Editing a nanobody against nucleoside 2-deoxyribosyltransferase

The starting design is a 112-residue nanobody set against a largely helical face of a nucleoside 2-deoxyribosyltransferase from the bacterial candidate phyla. Every structure and binding change here is a computer model's prediction, not an experimental observation.

Target sequence: MPTIAICSSADFYEQVNEIADQLTELGYTPIVPHTAKVMKESGDYEVSHYKTWFDNADNYNKKAELMTKHFKEIEKSDSILVVNEAKHGIPNYIGPNVLMEMAIAFYLGKPIYILNELPENSAFEEELKGFMPTVLGGQLEAIQ

Starting nanobody: EVQLVESGGGLVQAGGSLRLSCVASGIDISDDELAWYRQPPGNERDWVATIEGDTTKYADSVKGRFTVSRDNAKNTLYLQMNSLEPEDTATYYCWDLWNLIWGQGTLVTVSS

The predicted pose of the binder on its target:
């Protein structure tokens, strides 16, 4: 079963859990971010209830652990899927954490799929294009 | 064998106080992100408070009245509840966000 690590802003984690179910139906093994699993189990998708590490310097140890865990998941996967929905009126949003995960996938030679169009007028436009992602146009079936 | 067990619930008059405990066995929770949730009768489970390291966060409805803490030597999470209101009536659950494990819950009833 091909494995796909899902990369997304936490704002989209409810959608990520739905997409993971759809990927499973299509014959893939999705790797869902830890916090998305936490939100599914709790039924609480309010991001502010989970991001405590920026309020206390000691919490950056936990941030580093989560980042390392997810980078290792990307390394073990066959590809990544970037879920880039609208955030606060910004369409196709990709934030700094997802950009770093795309860079890891790019360096490791993993195919990068992006669900929607590349964000327009992004501060990261050159980097995003340089990763040469495959744009799915909203269609998970386009994953090869 | 891996369990979170809440205790300290009961019946209390409005304006009163209770302290809830959540004792973990079979796992060490000292480095975990932990939370309290509550489920009012006939309603969905609502977030109350989260603790990670020394950082705490609270739902607006309980800020200033509730305090979450932990005692790592006892492998125990606490919720101190002061100035209780009838709206605080619920089953209270502790939750380990790292291990995805819920406790069985303890009922708190606040009478007016």
């Amino acid at each position: 079963m091909p494995t796909i690590a899902i990369c997304s802003s936490a704002d989209f984690y409810e959608q990520v859990n739905e997409i993971a179910d759809q990927l499973t139906e299509l014959g893939y093994t999705p790797i869902v971010p830890h916090t998305a699993k936490v939100m599914k189990e709790s039924g609480d998708y309010e991001v502010s209830h989970y991001k405590t590490w920026f309020d206390n310097a000691d919490n950056y140890n936990k941030k580093a652990e989560l980042m390392t865990k997810h980078f290792k998941e990307i390394e073990k996967s066959d590809s990544i899927l970037v879920v880039n929905e609208a955030k606060h009126g910004i369409p196709n949003y990709i934030g700094p954490n997802v950009l770093m995960e795309m860079a890891i996938a790019f360096y490791l030679g993993k195919p990068i799929y992006i669900l929607n169009e590349l964000p327009e007028n992004s501060a990261f436009e050159e980097e995003l294009k340089g990763f040469m992602p495959t744009v799915l146009g909203g269609q998970l079936e386009a994953i090869q | 064998e891996v369990q979170l067990v809440e205790s300290g619930g009961g019946l209390v008059q409005a304006g009163g106080s209770l302290r809830l405990s959540c004792v973990a066995s079979g796992i060490d929770i000292s480095d975990d992100e932990l939370a309290w949730y509550r489920q009012p009768p006939g309603n969905e489970r609502d977030w109350v408070a989260t603790i990670e390291g020394d950082t705490t966060k609270y739902a607006d409805s309980v800020k200033g009245r509730f305090t979450v803490s932990r005692d790592n030597a006892k492998n125990t999470l606490y919720l101190q509840m002061n100035s209780l209101e009838p709206e605080d009536t619920a089953t209270y659950y502790c939750w380990d966000l790292w291990n995805l494990i819920w406790g069985q819950g303890t009922l708190v009833t606040v009478s007016s």

Residues are numbered sequentially along each chain, not by an antibody scheme. The binder's CDR3 lies along the target helix running from His34 to Ser42 and reaches across to Lys62 and Leu66. CDR2 meets the target loop around Thr52 and Asp55, while CDR1 touches Lys62. The framework joins in too, with binder Tyr37 hydrogen bonding to target Asp44 and Tyr50, and binder Trp47 resting against target His49. Each trial edits the best design so far, called the parent sequence.

Trial 1. E52S shortens a CDR2 glutamate that hydrogen bonds to target Thr52, makes a backbone hydrogen bond with Asn59 and leans on Lys62. With this edit, the modelled complex seems more loosely bound. The variant has no reliable placement, but serine may be too short, or miss the negative charge that suits a nearby lysine.

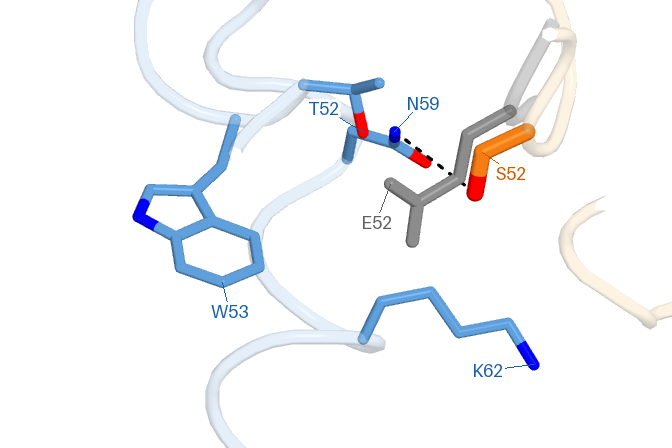
E52S beside target Thr52, Asn59 and Lys62, with the old side chain gray, the new one orange and target residues blue. Each close-up shows one of several predicted models, with close polar atoms joined by dashes; only those that persist from model to model count as bonds in the text.

Trial 2. W98Y swaps the CDR3 tryptophan that lies against target His34, Lys62 and Leu66. Introduced into this binder, it impairs predicted binding. The model cannot settle on a complex. Tyrosine is still aromatic, but its single ring probably covers less of the space between the two helices.

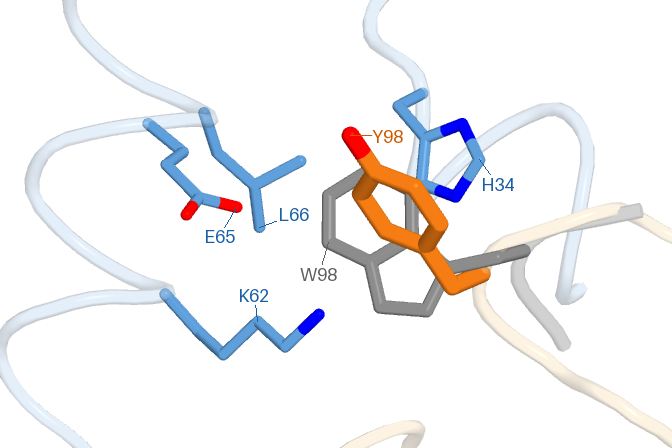
W98Y with target His34, Lys62, Glu65 and Leu66.

Trial 3. W98D puts a small acid in place of that same tryptophan, near target Lys62. Following the edit, predicted binding is reduced, and the binder's position is again uncertain. Any attraction to the lysine apparently fails to make up for the lost ring surface.

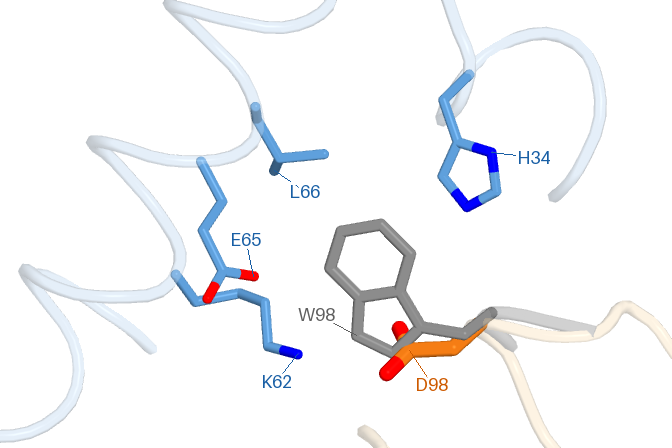
W98D laid onto the earlier design's pose, with target His34, Lys62, Glu65 and Leu66.

Trial 4. D31W replaces a CDR1 aspartate that has a backbone hydrogen bond with target Lys62. Engineered into the parent sequence, it loosens computed binding. No dependable structure emerges, though trading a negative charge for a bulky ring next to a lysine is a plausible cause.

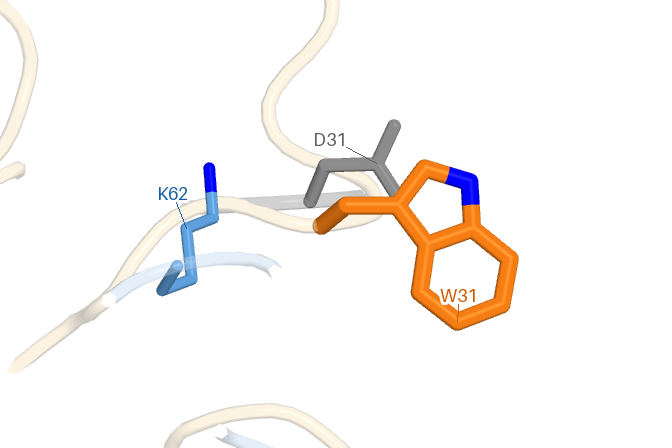
D31W next to target Lys62.

Trial 5. W95I changes the CDR3 tryptophan resting on target Val38, Glu41 and Ser42. Relative to the parent sequence, it seems to disfavor complex formation in the model, which leaves the docking unresolved. Isoleucine is hydrophobic too, so the broad, flat shape of tryptophan may be what suits this helix surface.

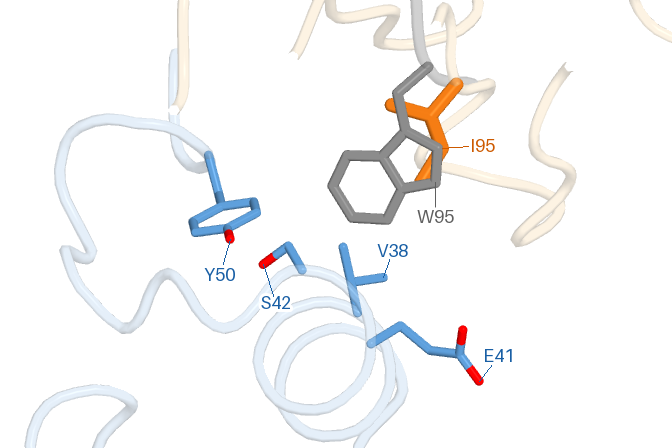
W95I with target Val38, Glu41, Ser42 and Tyr50.

Trial 6. E33D/E52K/L97V edits all three CDRs. Binder Glu33 only grazes target His49, Tyr50 and Thr52, and Glu52 sits by Lys62. Binder Leu97 touches target Val38 and Tyr50 and has a backbone hydrogen bond with His34. After these edits, the binder is predicted to bind more loosely, with no clear orientation. A new lysine facing target Lys62 is a suspect, but the three effects cannot be separated.

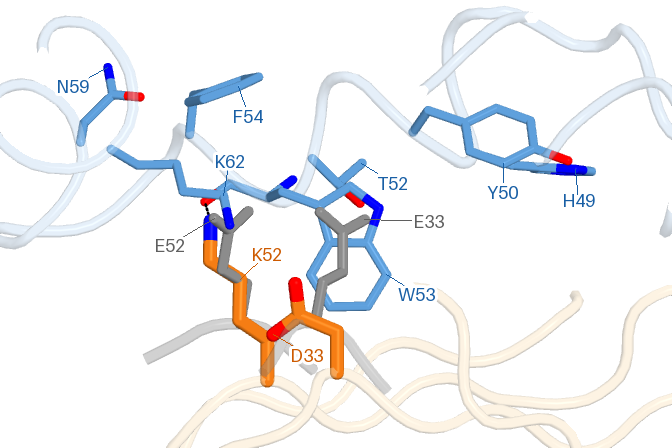
E52K and E33D with target His49, Tyr50, Thr52, Asn59 and Lys62.

Trial 7. G53L/D54S/T55P rewrites the CDR2 turn, where Gly53 brushes target Asn59, Asp54 brushes Asn56, and Thr55 lies against Thr52 and Asp55. With these edits, the predicted complex seems less tightly bound, and its geometry is uncertain. Removing a flexible glycine while adding a rigid proline could distort the turn, though neither change is tested alone.

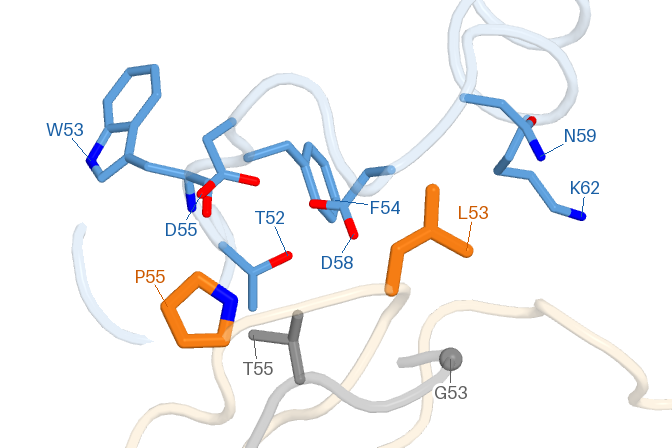
T55P and G53L near target Thr52, Asp55 and Asn59.

Trial 8. E33H/E52D/L100I alters the lightly engaged Glu33, the hydrogen-bonding Glu52, and Leu100, which touches target Val38. Introduced together, the edits improve predicted binding. Binder His33 now rests against target Tyr50. Asp52 keeps the bonds to target Thr52 and Asn59 and adds a salt bridge with Lys62, while Ile100 spreads across His34, Val38 and Glu41. Any of these could contribute, and all three are carried forward in the new parent sequence.

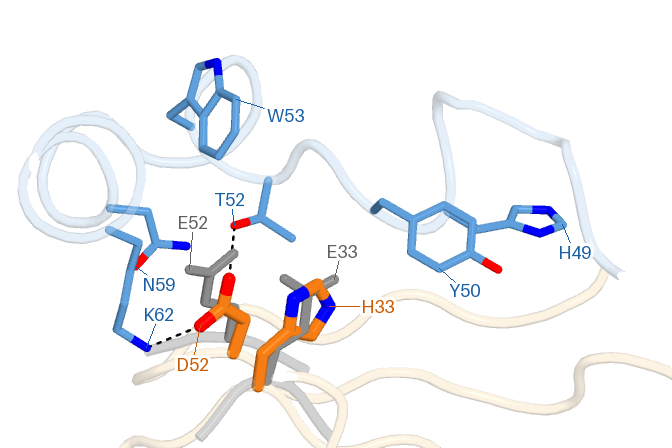
E52D and E33H with target Tyr50, Thr52, Asn59 and Lys62.

Trial 9. D32Y/T55H/L97F enlarges three binder residues. Asp32 skims target Lys62, Thr55 now hydrogen bonds to Asn56 and Asn59, and Leu97 still meets His34, Val38 and Tyr50. Following these edits, predicted binding is essentially unaltered. Phe97 reaches further, to target Thr35 and Leu66, but His55 lacks the threonine's hydrogen bonds and Tyr32 finds no lasting partner. Binder Tyr37 and Trp95 also slip off target Ser42. Gains and losses may cancel, and the parent sequence stays.

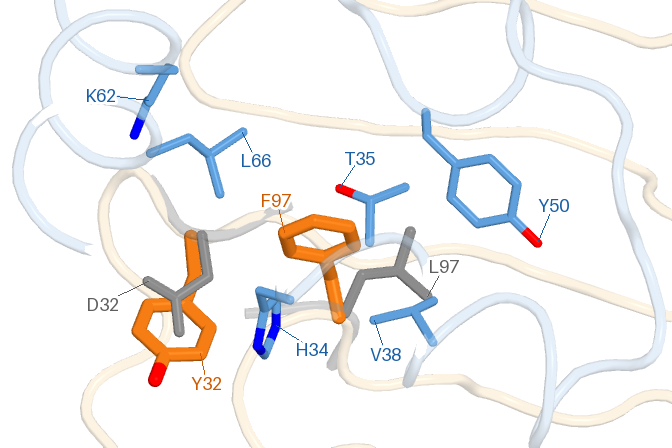
L97F and D32Y with target His34, Thr35, Val38, Tyr50, Lys62 and Leu66.

Trial 10. T50H replaces a CDR2 threonine that only just reaches target His49. Engineered into the parent sequence, it tightens predicted binding by a large margin. Binder His50 lies against target His49 and hydrogen bonds to its backbone, although binder Lys57 loses its bond to the Ser48 backbone. The longer side chain probably fills a gap while offering a well-placed polar group. This edit is kept.

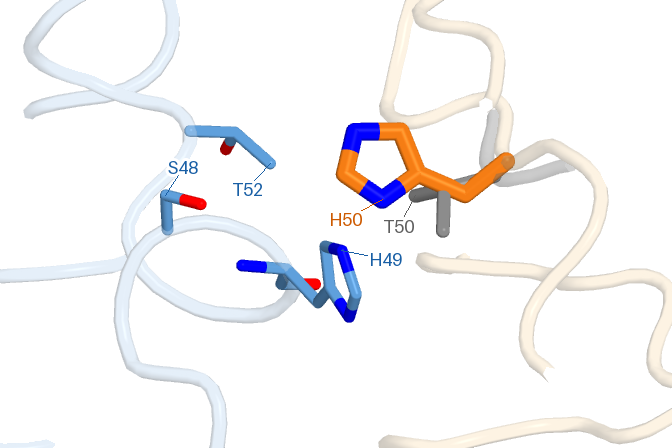
T50H with target Ser48, His49 and Thr52.

Trial 11. D54S, this time alone, changes a CDR2 aspartate with no consistent target contact. Relative to the parent sequence, it seems to leave modelled complex formation unaffected. Ser54 merely grazes target Asn56, and binder Trp102 picks up contact with Ser42. Position 54 appears peripheral, which points suspicion in trial 7 toward the other two edits. The serine is not carried forward.

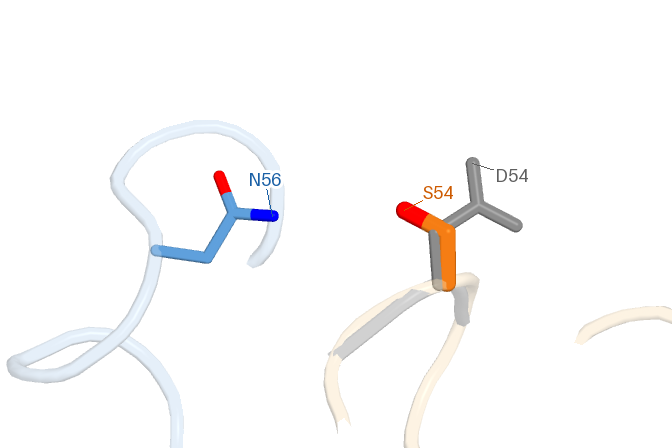
D54S near target Asn56.

Trial 12. H50I/L97N/I100F changes the binder's His50, bonded to target His49, its Leu97, against Val38 and Tyr50, and its Ile100, now spanning His34, Lys37, Val38 and Glu41. After these edits, the binder is expected to bind far more loosely, and no trustworthy arrangement is found. Isoleucine cannot make the histidine's side-chain hydrogen bond, and phenylalanine may crowd the helix, but no single edit can be blamed.

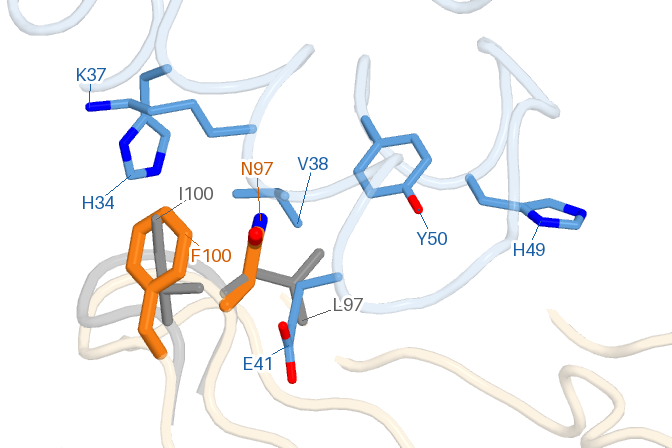
I100F and L97N with target His34, Lys37, Val38, Glu41 and Tyr50.

Trial 13. H33L replaces the CDR1 histidine lying against target Tyr50. With this edit, the computed complex seems more loosely bound. Leu33 still touches Tyr50. Elsewhere, binder Lys57 exchanges its salt bridge with target Asp55 for a hydrogen bond to Ser48, Leu97 loses its bond with His34, and Arg45 gains one to the Ser42 backbone. These shifts give no clear explanation, though a polar ring may suit the spot better.

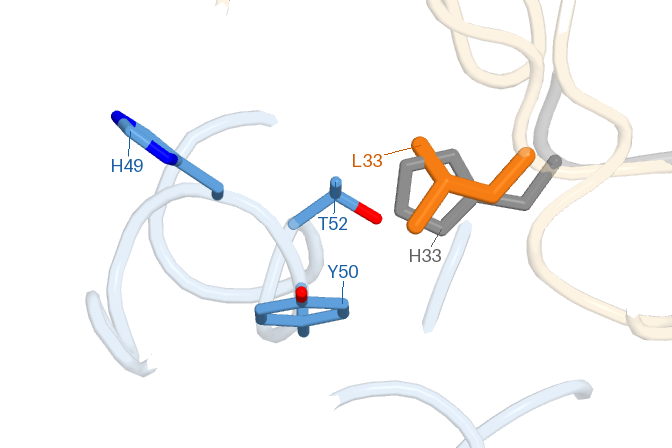
H33L with target His49, Tyr50 and Thr52.

Trial 14. D52E restores the original glutamate where the binder's aspartate bonds with target Thr52, Asn59 and Lys62. Introduced into this binder, it sharply impairs predicted binding. Glu52 keeps the hydrogen bond to Thr52 but only leans on Asn59 and Lys62, and binder Lys57 loses its salt bridge with target Asp55. The charge is unchanged, so the extra methylene probably misplaces the carboxylate. This suggests that E52D contributed in trial 8.

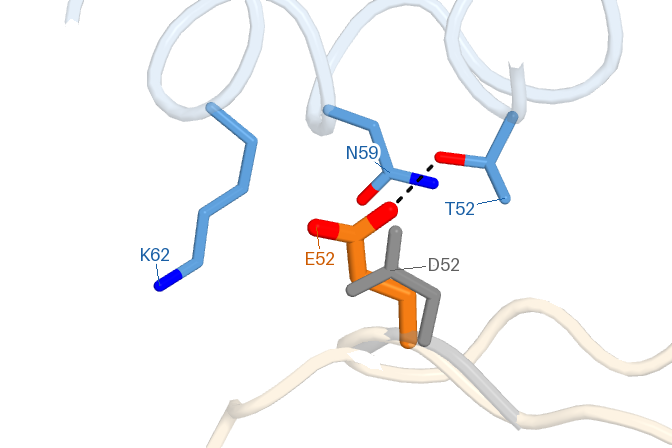
D52E with target Thr52, Asn59 and Lys62.

Trial 15. D32A trims the CDR1 aspartate at the fringe of target Lys62. Following the edit, computed binding is about the same. Ala32 remains marginal, and neighboring Asp31 forms a salt bridge with that lysine, perhaps compensating. Binder Lys57 again lets go of target Asp55, so that pairing seems dispensable. The parent sequence is unchanged.

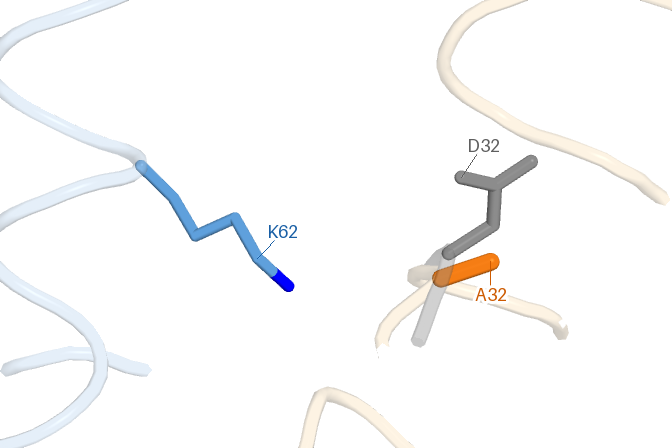
D32A beside target Lys62.

Trial 16. L97T puts a smaller, more polar residue in place of the CDR3 leucine that contacts target His34, Val38 and Tyr50. Engineered into the parent sequence, it greatly tightens predicted binding. Thr97 itself touches only Tyr50, but binder Trp98 now extends onto target Thr35 and Val38, and Lys57 hydrogen bonds to Ser48. The smaller residue may let the tryptophan settle more fully, apparently outweighing the loss of several contacts, including the bonds from binder Asp31 and Asp52 to target Lys62. The edit joins the parent sequence.

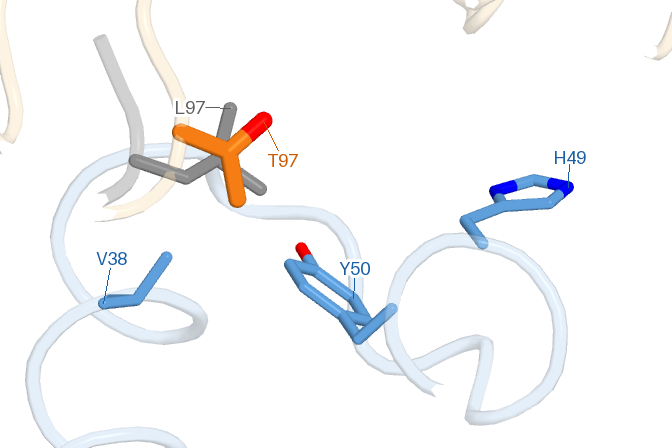
L97T with target Val38, His49 and Tyr50.

Trial 17. D52N/D54E/W98F changes binder Asp52, hydrogen bonded to target Thr52 and Asn59, Asp54, which skims Asn56, and Trp98, now spread over His34, Thr35, Val38, Tyr50, Lys62 and Leu66. Relative to the parent sequence, the combination seems to strongly disfavor complex formation, and the model offers no firm placement. Shrinking the tryptophan echoes trial 2, but neutralizing Asp52 could matter as well.

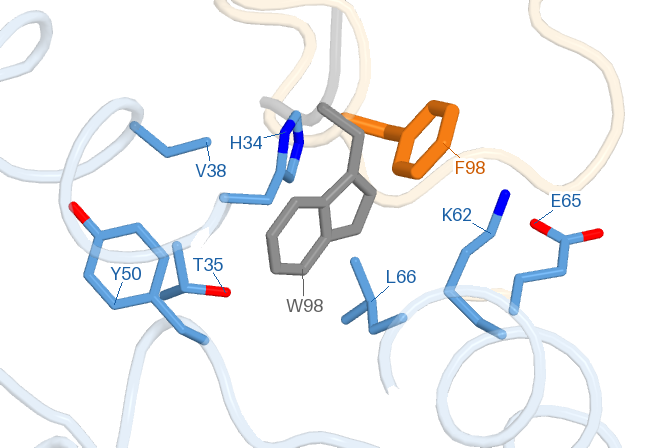
W98F with target His34, Thr35, Val38, Tyr50, Lys62 and Leu66.

The best design overall comes from trial 16 and carries E33H/T50H/E52D/L97T/L100I. It is predicted to bind far better than the starting design, with a confidently modelled interface.

Final nanobody: EVQLVESGGGLVQAGGSLRLSCVASGIDISDDHLAWYRQPPGNERDWVAHIDGDTTKYADSVKGRFTVSRDNAKNTLYLQMNSLEPEDTATYYCWDTWNIIWGQGTLVTVSS

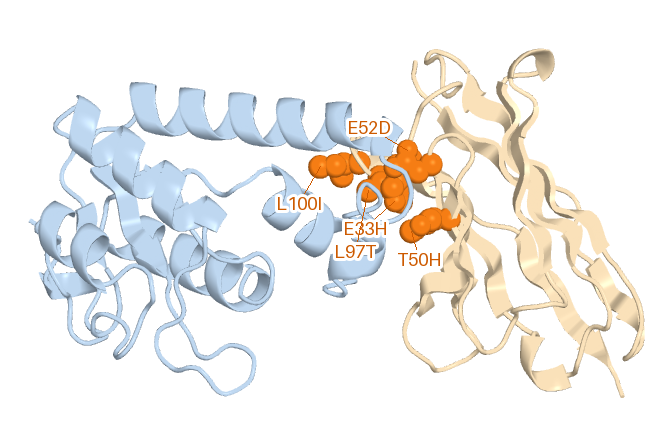
The whole final complex, with the target pale blue, the binder pale orange and side chains that differ from the start as orange spheres.

Against this target, the predictions favor broad coverage of the helical face by CDR3. That means tryptophan at binder position 98, bridging target His34 and Val38 to Lys62 and Leu66, and another at 95, over Glu41 and Ser42. A compact threonine at 97 suits the space by target Tyr50. Isoleucine at 100 fits along Lys37, Val38 and Glu41, though it is never tested alone.

The rest of the site appears to want precisely placed polar groups. Histidines at binder positions 33 and 50 both hydrogen bond to the backbone of target His49 in the final model, and aspartate at 52 has the reach for target Thr52 and Asn59. Binder Thr55 and Lys57 add hydrogen bonds, while framework Tyr37, Trp47 and Trp102 support the edge.

The predictions argue against shrinking either CDR3 tryptophan, lengthening Asp52, putting leucine at 33 or tryptophan at 31, and possibly stiffening the CDR2 turn. Positions 32 and 54 look tolerant, with little gained from the edits tried there.